# Fitting a minibinder to a nucleotidyl transferase domain

The surface covered by this 70-residue helical minibinder ran across a set of β-strands and the helices and loops around them, mixing acidic, aromatic and aliphatic side chains. It belonged to a polymerase nucleotidyl transferase domain-containing protein from Planctomycetota.

Target sequence: MIESKRDYSKEIADICKQHNVKYMGLRGSSYDQENIGTEDPEIYFLVEFFPMEPKEYGRCYFGLEKELENLFGREVILCDLTGITLPELLGPLTKRKTDIYKA

Starting binder: SLEEIAKEILEIAKEAKEEGEYEEPQKEAKKILEKLSKKELKELIKELIEKYPKEERDVAVYFIYMHLFN

Here is the predicted structure of the unmutated complex.
Amino acid sequence: MIESKRDYSKEIADICKQHNVKYMGLRGSSYDQENIGTEDPEIYFLVEFFPMEPKEYGRCYFGLEKELENLFGREVILCDLTGITLPELLGPLTKRKTDIYKA
Amino acid sequence: SLEEIAKEILEIAKEAKEEGEYEEPQKEAKKILEKLSKKELKELIKELIEKYPKEERDVAVYFIYMHLFN
């Protein structure tokens, strides 16, 4: 997986559509901010799903996680923002985000 | 075990929700979570998602995410 000449937007959009995703962002960690150029083996994604039945959630969450790991060849941490009703939790979770997909 | 750890984090999260205060409970949860590898933290998230409804697990999962992000 390389940033050089390939734009992953089409693959990300296809994967997100298959997993009921309304929004996906890339979350920067505080480690990344302080250690530019150092290794971080995981990619941190933020996601919001469209409404769905609880029984569909596992398929979408774990399926999305797996497909993103397959696409990028790196371990993924997938943070689900859907339905978080406490504003004081959303602020800290979305710090340093970059939007990469919107349905 | 991860089941026992999940129950500990859920109890901390429940008390935080009841009191509307998250900073000290987050520090309490971090003392438990810092003993786990990143792989174990992902398995803990999986345990919470598979066994607990969203309303019960949401703050516990938040504590795990904040630990991972820092």

All structures and binding effects described here came from computation, not measurement.

Binder helix 3 reached from the target's E42 past E65, E69 and E75 to Y57, Y61 and F62. Helix 4 lay across the target's strands and against L89, P92 and L93, while helix 2 touched L86 to L89. Substitutions always refer to the binder, and each candidate was made from the best design so far.

## Helix 3 and its neighbors

If tested, K42Q+I49Q+K54E was expected to come out behind the starting design. Binder K42 had formed salt bridges with target E65, E69 and E75; neutral glutamine offered only a hydrogen bond to E65 in their place. Binder Q49 exchanged packing on target Y61 and F62 for hydrogen bonds to Y57 and D80, and binder E54 lost the hydrogen bond to the target's T82 backbone. Any of these could have contributed.

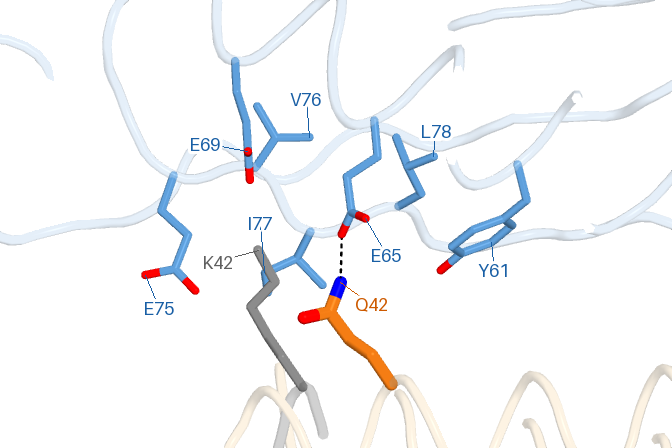
K42Q, with the old side chain gray, the new one orange and target residues blue, including E65, E69 and E75. Here and below, any dashes link polar atoms that lie close in one sampled model; only those that persist from model to model count as bonds in the text.

The predicted affinity conferred by Y22L+K42S trailed that of the starting design by a wide margin. Leucine only grazed target L89, where tyrosine had rested on L86, E88 and L89. Serine scarcely reached target E65, and a new salt bridge to it from binder K46 evidently did not compensate.

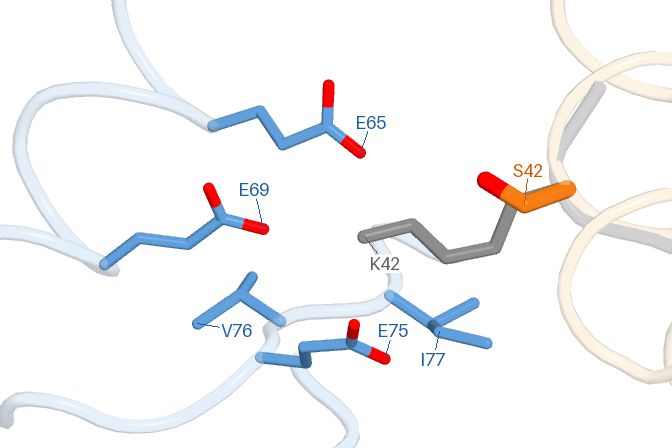
K42S with target E65, E69, E75, V76 and I77.

The I45V variant was predicted to bind on par with the starting design. Both side chains merely brushed target Y61, so removing a methyl group presumably cost little. Isoleucine stayed.

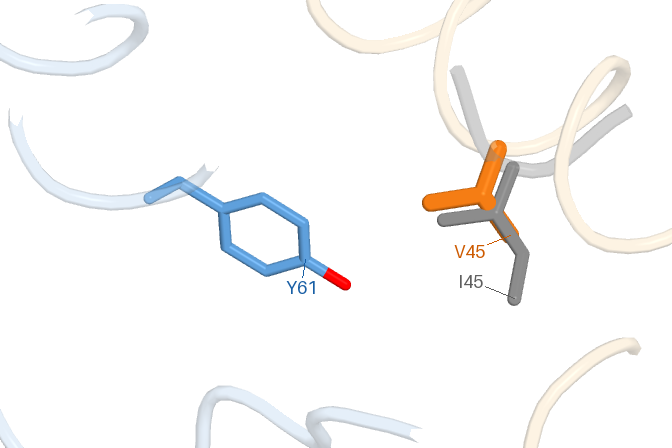
I45V with target Y61.

When R57Y+Y65M+F69H was compared with the starting design, its modelled binding was judged far worse. Binder Y65 had combined packing with hydrogen bonds to target Y61 and the L78 and D80 backbone. Methionine, lacking a hydroxyl, offered only packing. Binder H69 hydrogen-bonded to target R27 but gave up the hydrophobic L46, C79 and L93. Binder position 57 remained marginal, so the other substitutions were the likelier causes.

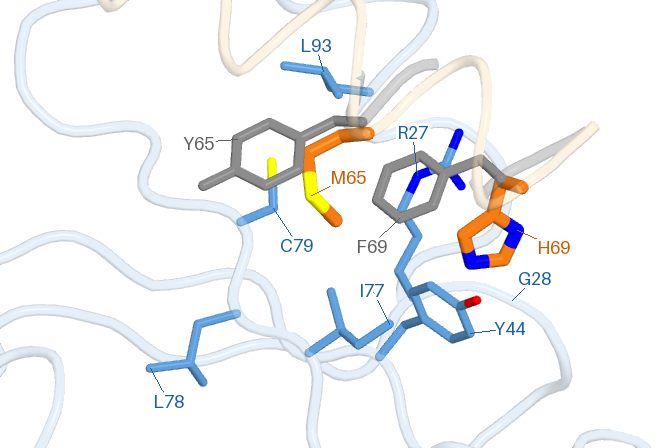
Y65M+F69H with target R27, Y44, L78, C79 and L93.

Relative to the starting design, K42L seemed in the model to strongly disfavor complex formation. Leucine still packed on target I77, but lost the salt bridges and the hydrogen bond to the target's V76 backbone. This isolated substitution suggested that the acidic patch needed a long, positively charged partner, consistent with the glutamine and serine candidates.

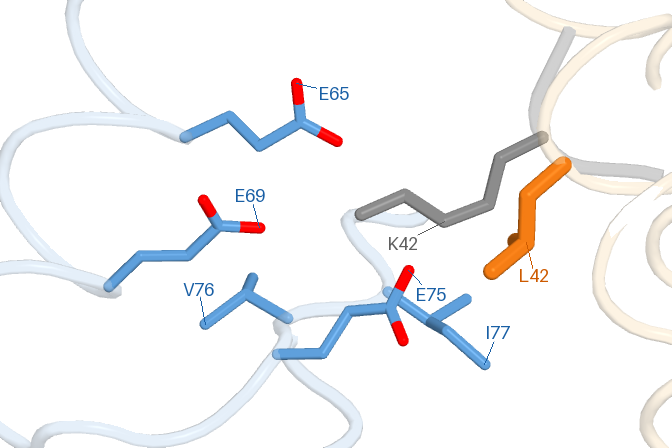
K42L with target E65, E69, E75, V76 and I77.

## The aromatic patch and the end of helix 4

The predicted affinity of K46R+F69L rose above that of the starting design. Arginine packed on target F62, as lysine had. Leucine kept target R27 and Y44, gave up L46, C79 and L93, and gained a backbone-to-backbone hydrogen bond with S30. Binder I45 also settled against target Y61. The smaller residue at 69 may have let the helix seat differently, although credit could not be divided. This became the best design so far.

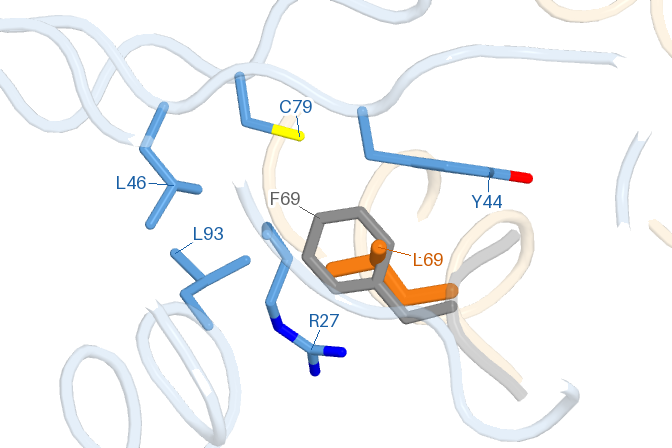
F69L with target R27, Y44, L46, C79 and L93.

R46N+I49W+Y62K was expected to fall far behind the best design so far. No reliable bound arrangement emerged, so its contacts could not be read. The substitutions shortened the binder's partner for target F62, put a bulky ring against Y57, Y61 and F62, and brought a charge to L89 and L93. Each was a plausible liability.

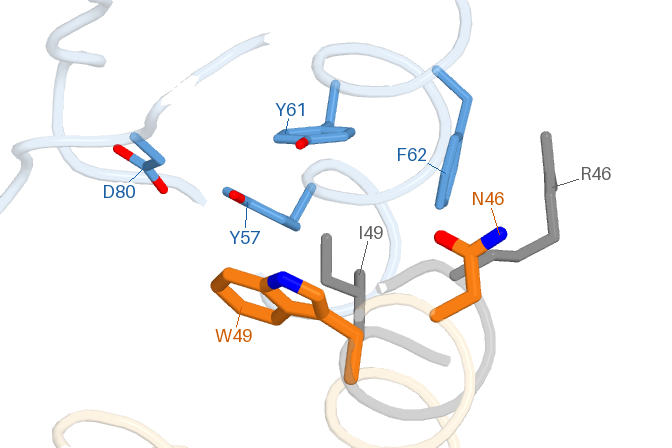
R46N+I49W with target Y57, Y61, F62 and D80.

The computed affinity of R46I+M66I+L69V lay far below that of the best design so far. Binder I66 retained target P92 but lost L93, and V69 lacked the backbone bond to target S30. Although binder I46 touched target Y61 and F62, binder I45 lost Y61 and I49 lost F62. The shorter, β-branched side chains may have fitted these helical positions poorly.

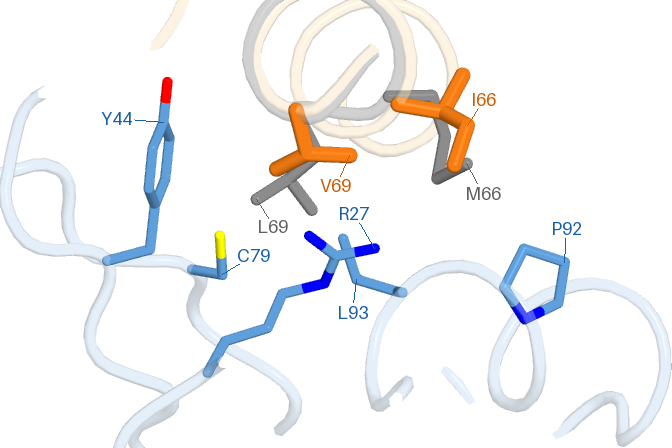
M66I+L69V with target R27, Y44, P92 and L93.

## The rim of the interface

The Y22F variant would presumably bind about as well as the best design so far, according to the prediction. Phenylalanine covered target L86 and L89 just as tyrosine did, suggesting that the hydroxyl was dispensable. Tyrosine remained.

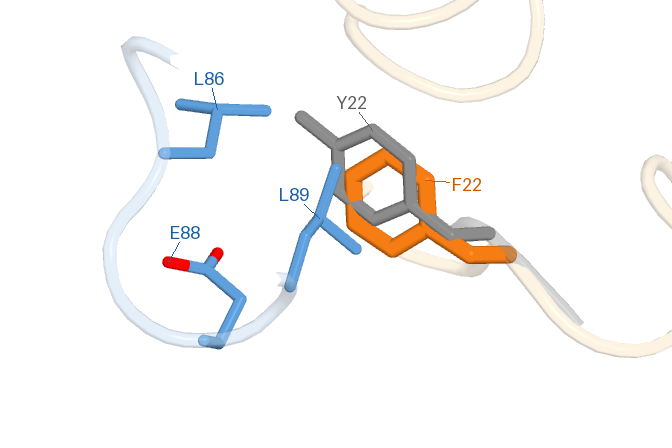
Y22F with target L86, E88 and L89.

Set against the best design so far, K38L was judged better in predicted binding. It gave up a salt bridge with target E42 and packed on E75 instead, while binder Y65 gained packing on target L78 and binder L68 on target Y44. A salt bridge at the rim competes with water and may be worth less than closer nonpolar packing. L38 was carried forward.

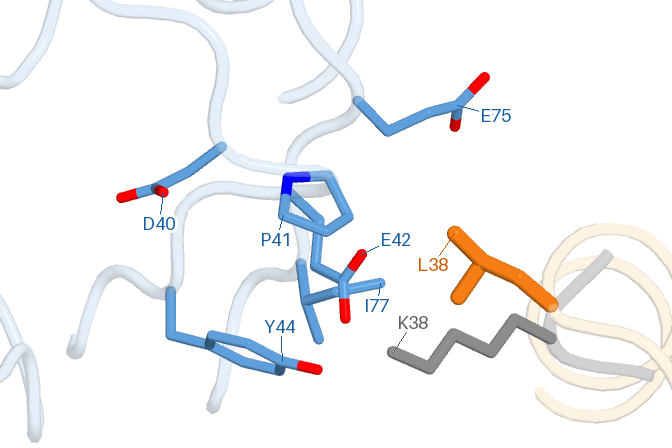
K38L with target E42, Y44, E75 and I77.

E18K seemed to leave modelled complex formation essentially unaffected. Neither residue at this helix 1 position had a lasting contact with the target, which probably explained why reversing the charge mattered so little. It was not kept.

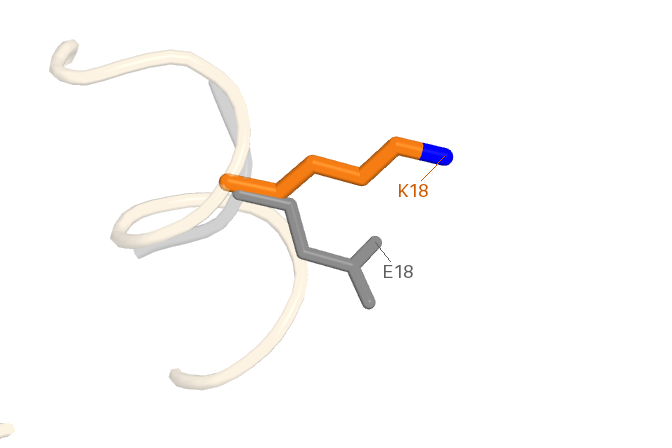
E18K, with no target residue near enough to be drawn.

## Along helix 4

The predicted affinity of H67Y stayed level with that of the best design so far. Neither side chain engaged the target steadily. Nearby, binder L69 gained target C79 and binder N70 bonded to target R27, perhaps offsetting packing lost by binder Y65 and L68. Histidine was retained.

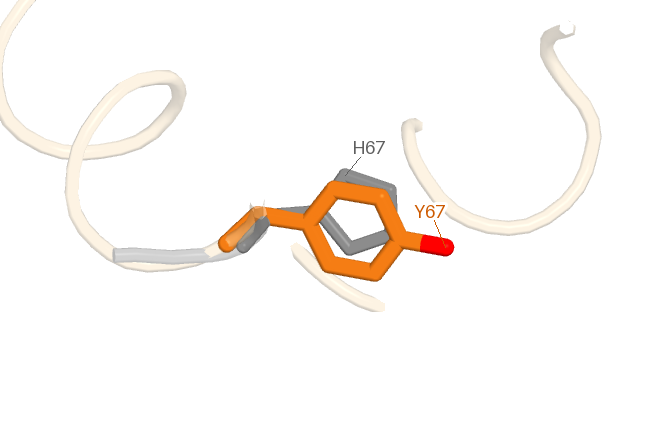
H67Y, with no target residue within drawing range.

In a test, R57D+D58F+Y62H was expected to finish behind the best design so far. Binder D58 had hydrogen-bonded to target T85, whereas phenylalanine only skimmed T82. Binder K54 also lost its bond to the target's T82 backbone, and binder D57 made no stable contact. Since binder H62 still packed on target L89 and L93, the weakened polar attachment around T82 and T85 was one possible explanation.

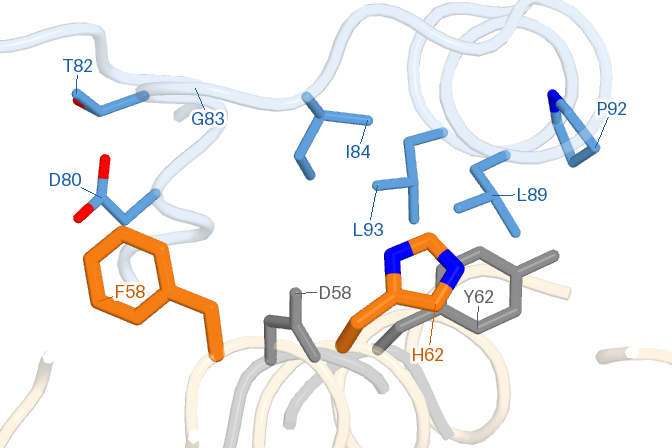
D58F+Y62H with target T82, L89, P92 and L93.

The modelled affinity conferred by L2I+V61M+L68F exceeded that of the best design so far. Binder positions 2 and 61 had no steady target contact before or after. Binder F68 packed on target Y44 and I77, as leucine had, but without the backbone hydrogen bond to Y44. Elsewhere, binder K17 reached target L86 and K54 reached target T85, while binder Y65 released target L78. A broader ring may have suited Y44, but the contacts did not clearly explain the gain. All three substitutions were carried forward.

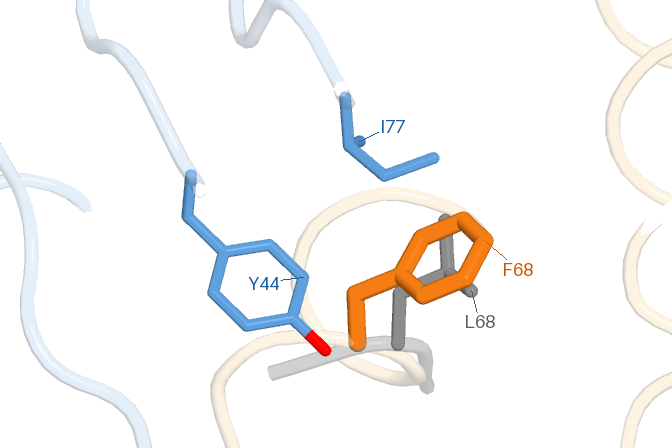
L68F with target Y44 and I77.

R46K+K54P+F68L was predicted to bind much more weakly than the best design so far. Binder K46 still packed on target F62, and L68 regained the bond to target Y44 while losing I77. Proline abolished position 54's contacts with target T82, G83 and T85, and binder D58 lost its bond to T85. Because the other substitutions restored starting residues, proline was the leading suspect, though it was not isolated.

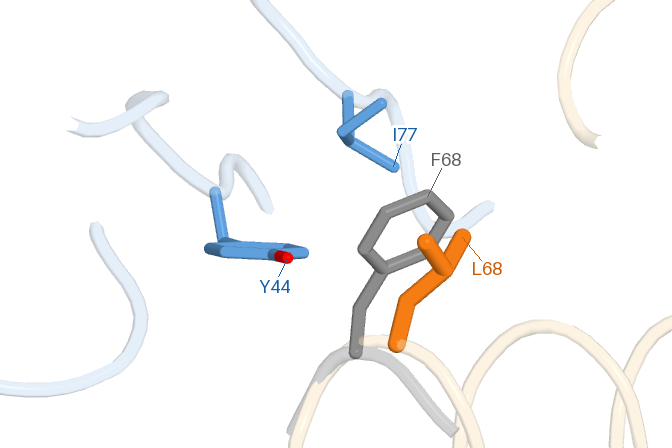
F68L with target Y44 and I77.

The predicted binding of V59P+Y62W+F68W was judged equivalent to that of the best design so far. Binder W62 kept its packing on target L89 and L93 and added a hydrogen bond to the L89 backbone. Binder W68 held target I77 but lost Y44, and P59 gave up only glancing contacts. With further shifts elsewhere, gains and losses may have cancelled, and the candidate was not adopted.

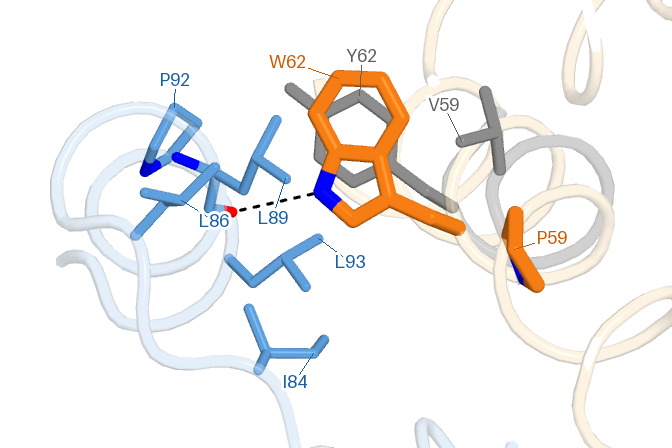
V59P+Y62W with target L86, L89, P92 and L93.

## What the target's surface favored

The best design overall carried L2I+K38L+K46R+V61M+L68F+F69L. It was predicted to bind far better than the start, with a confidently modelled interface.

Final binder: SIEEIAKEILEIAKEAKEEGEYEEPQKEAKKILEKLSLKELKELIRELIEKYPKEERDVAMYFIYMHFLN

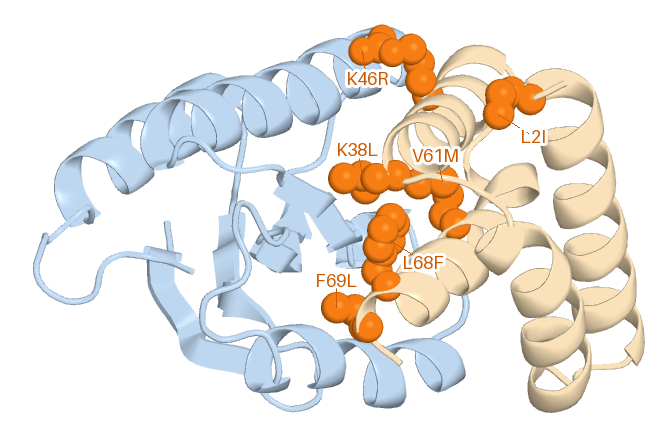
The final complex, with the target pale blue, the binder pale orange and side chains differing from the start as orange spheres.

The predictions most clearly favored lysine at binder position 42, facing target E65, E69 and E75. They preferred leucine to lysine at binder position 38, showing that not every salt bridge deserved preserving.

Much of the remaining interface favored nonpolar packing, though the evidence came mostly from combined substitutions. Binder I45, R46 and I49 covered the target's aromatic patch at Y57, Y61 and F62. An aromatic ring at binder position 62 and methionine at 66 suited target L89, P92 and L93, and either tyrosine or phenylalanine served at binder position 22. Binder F68 and L69 fitted around target Y44. Polar attachments came from binder Y65, bonded to the target's D80 backbone, and from binder K54 and D58 at target T82 and T85.

Above all, the predictions argued against removing the charge at binder position 42. Less directly, they discouraged replacing Y65, putting proline at 54, placing a charge at 62 and introducing short, branched residues together at 46, 66 and 69.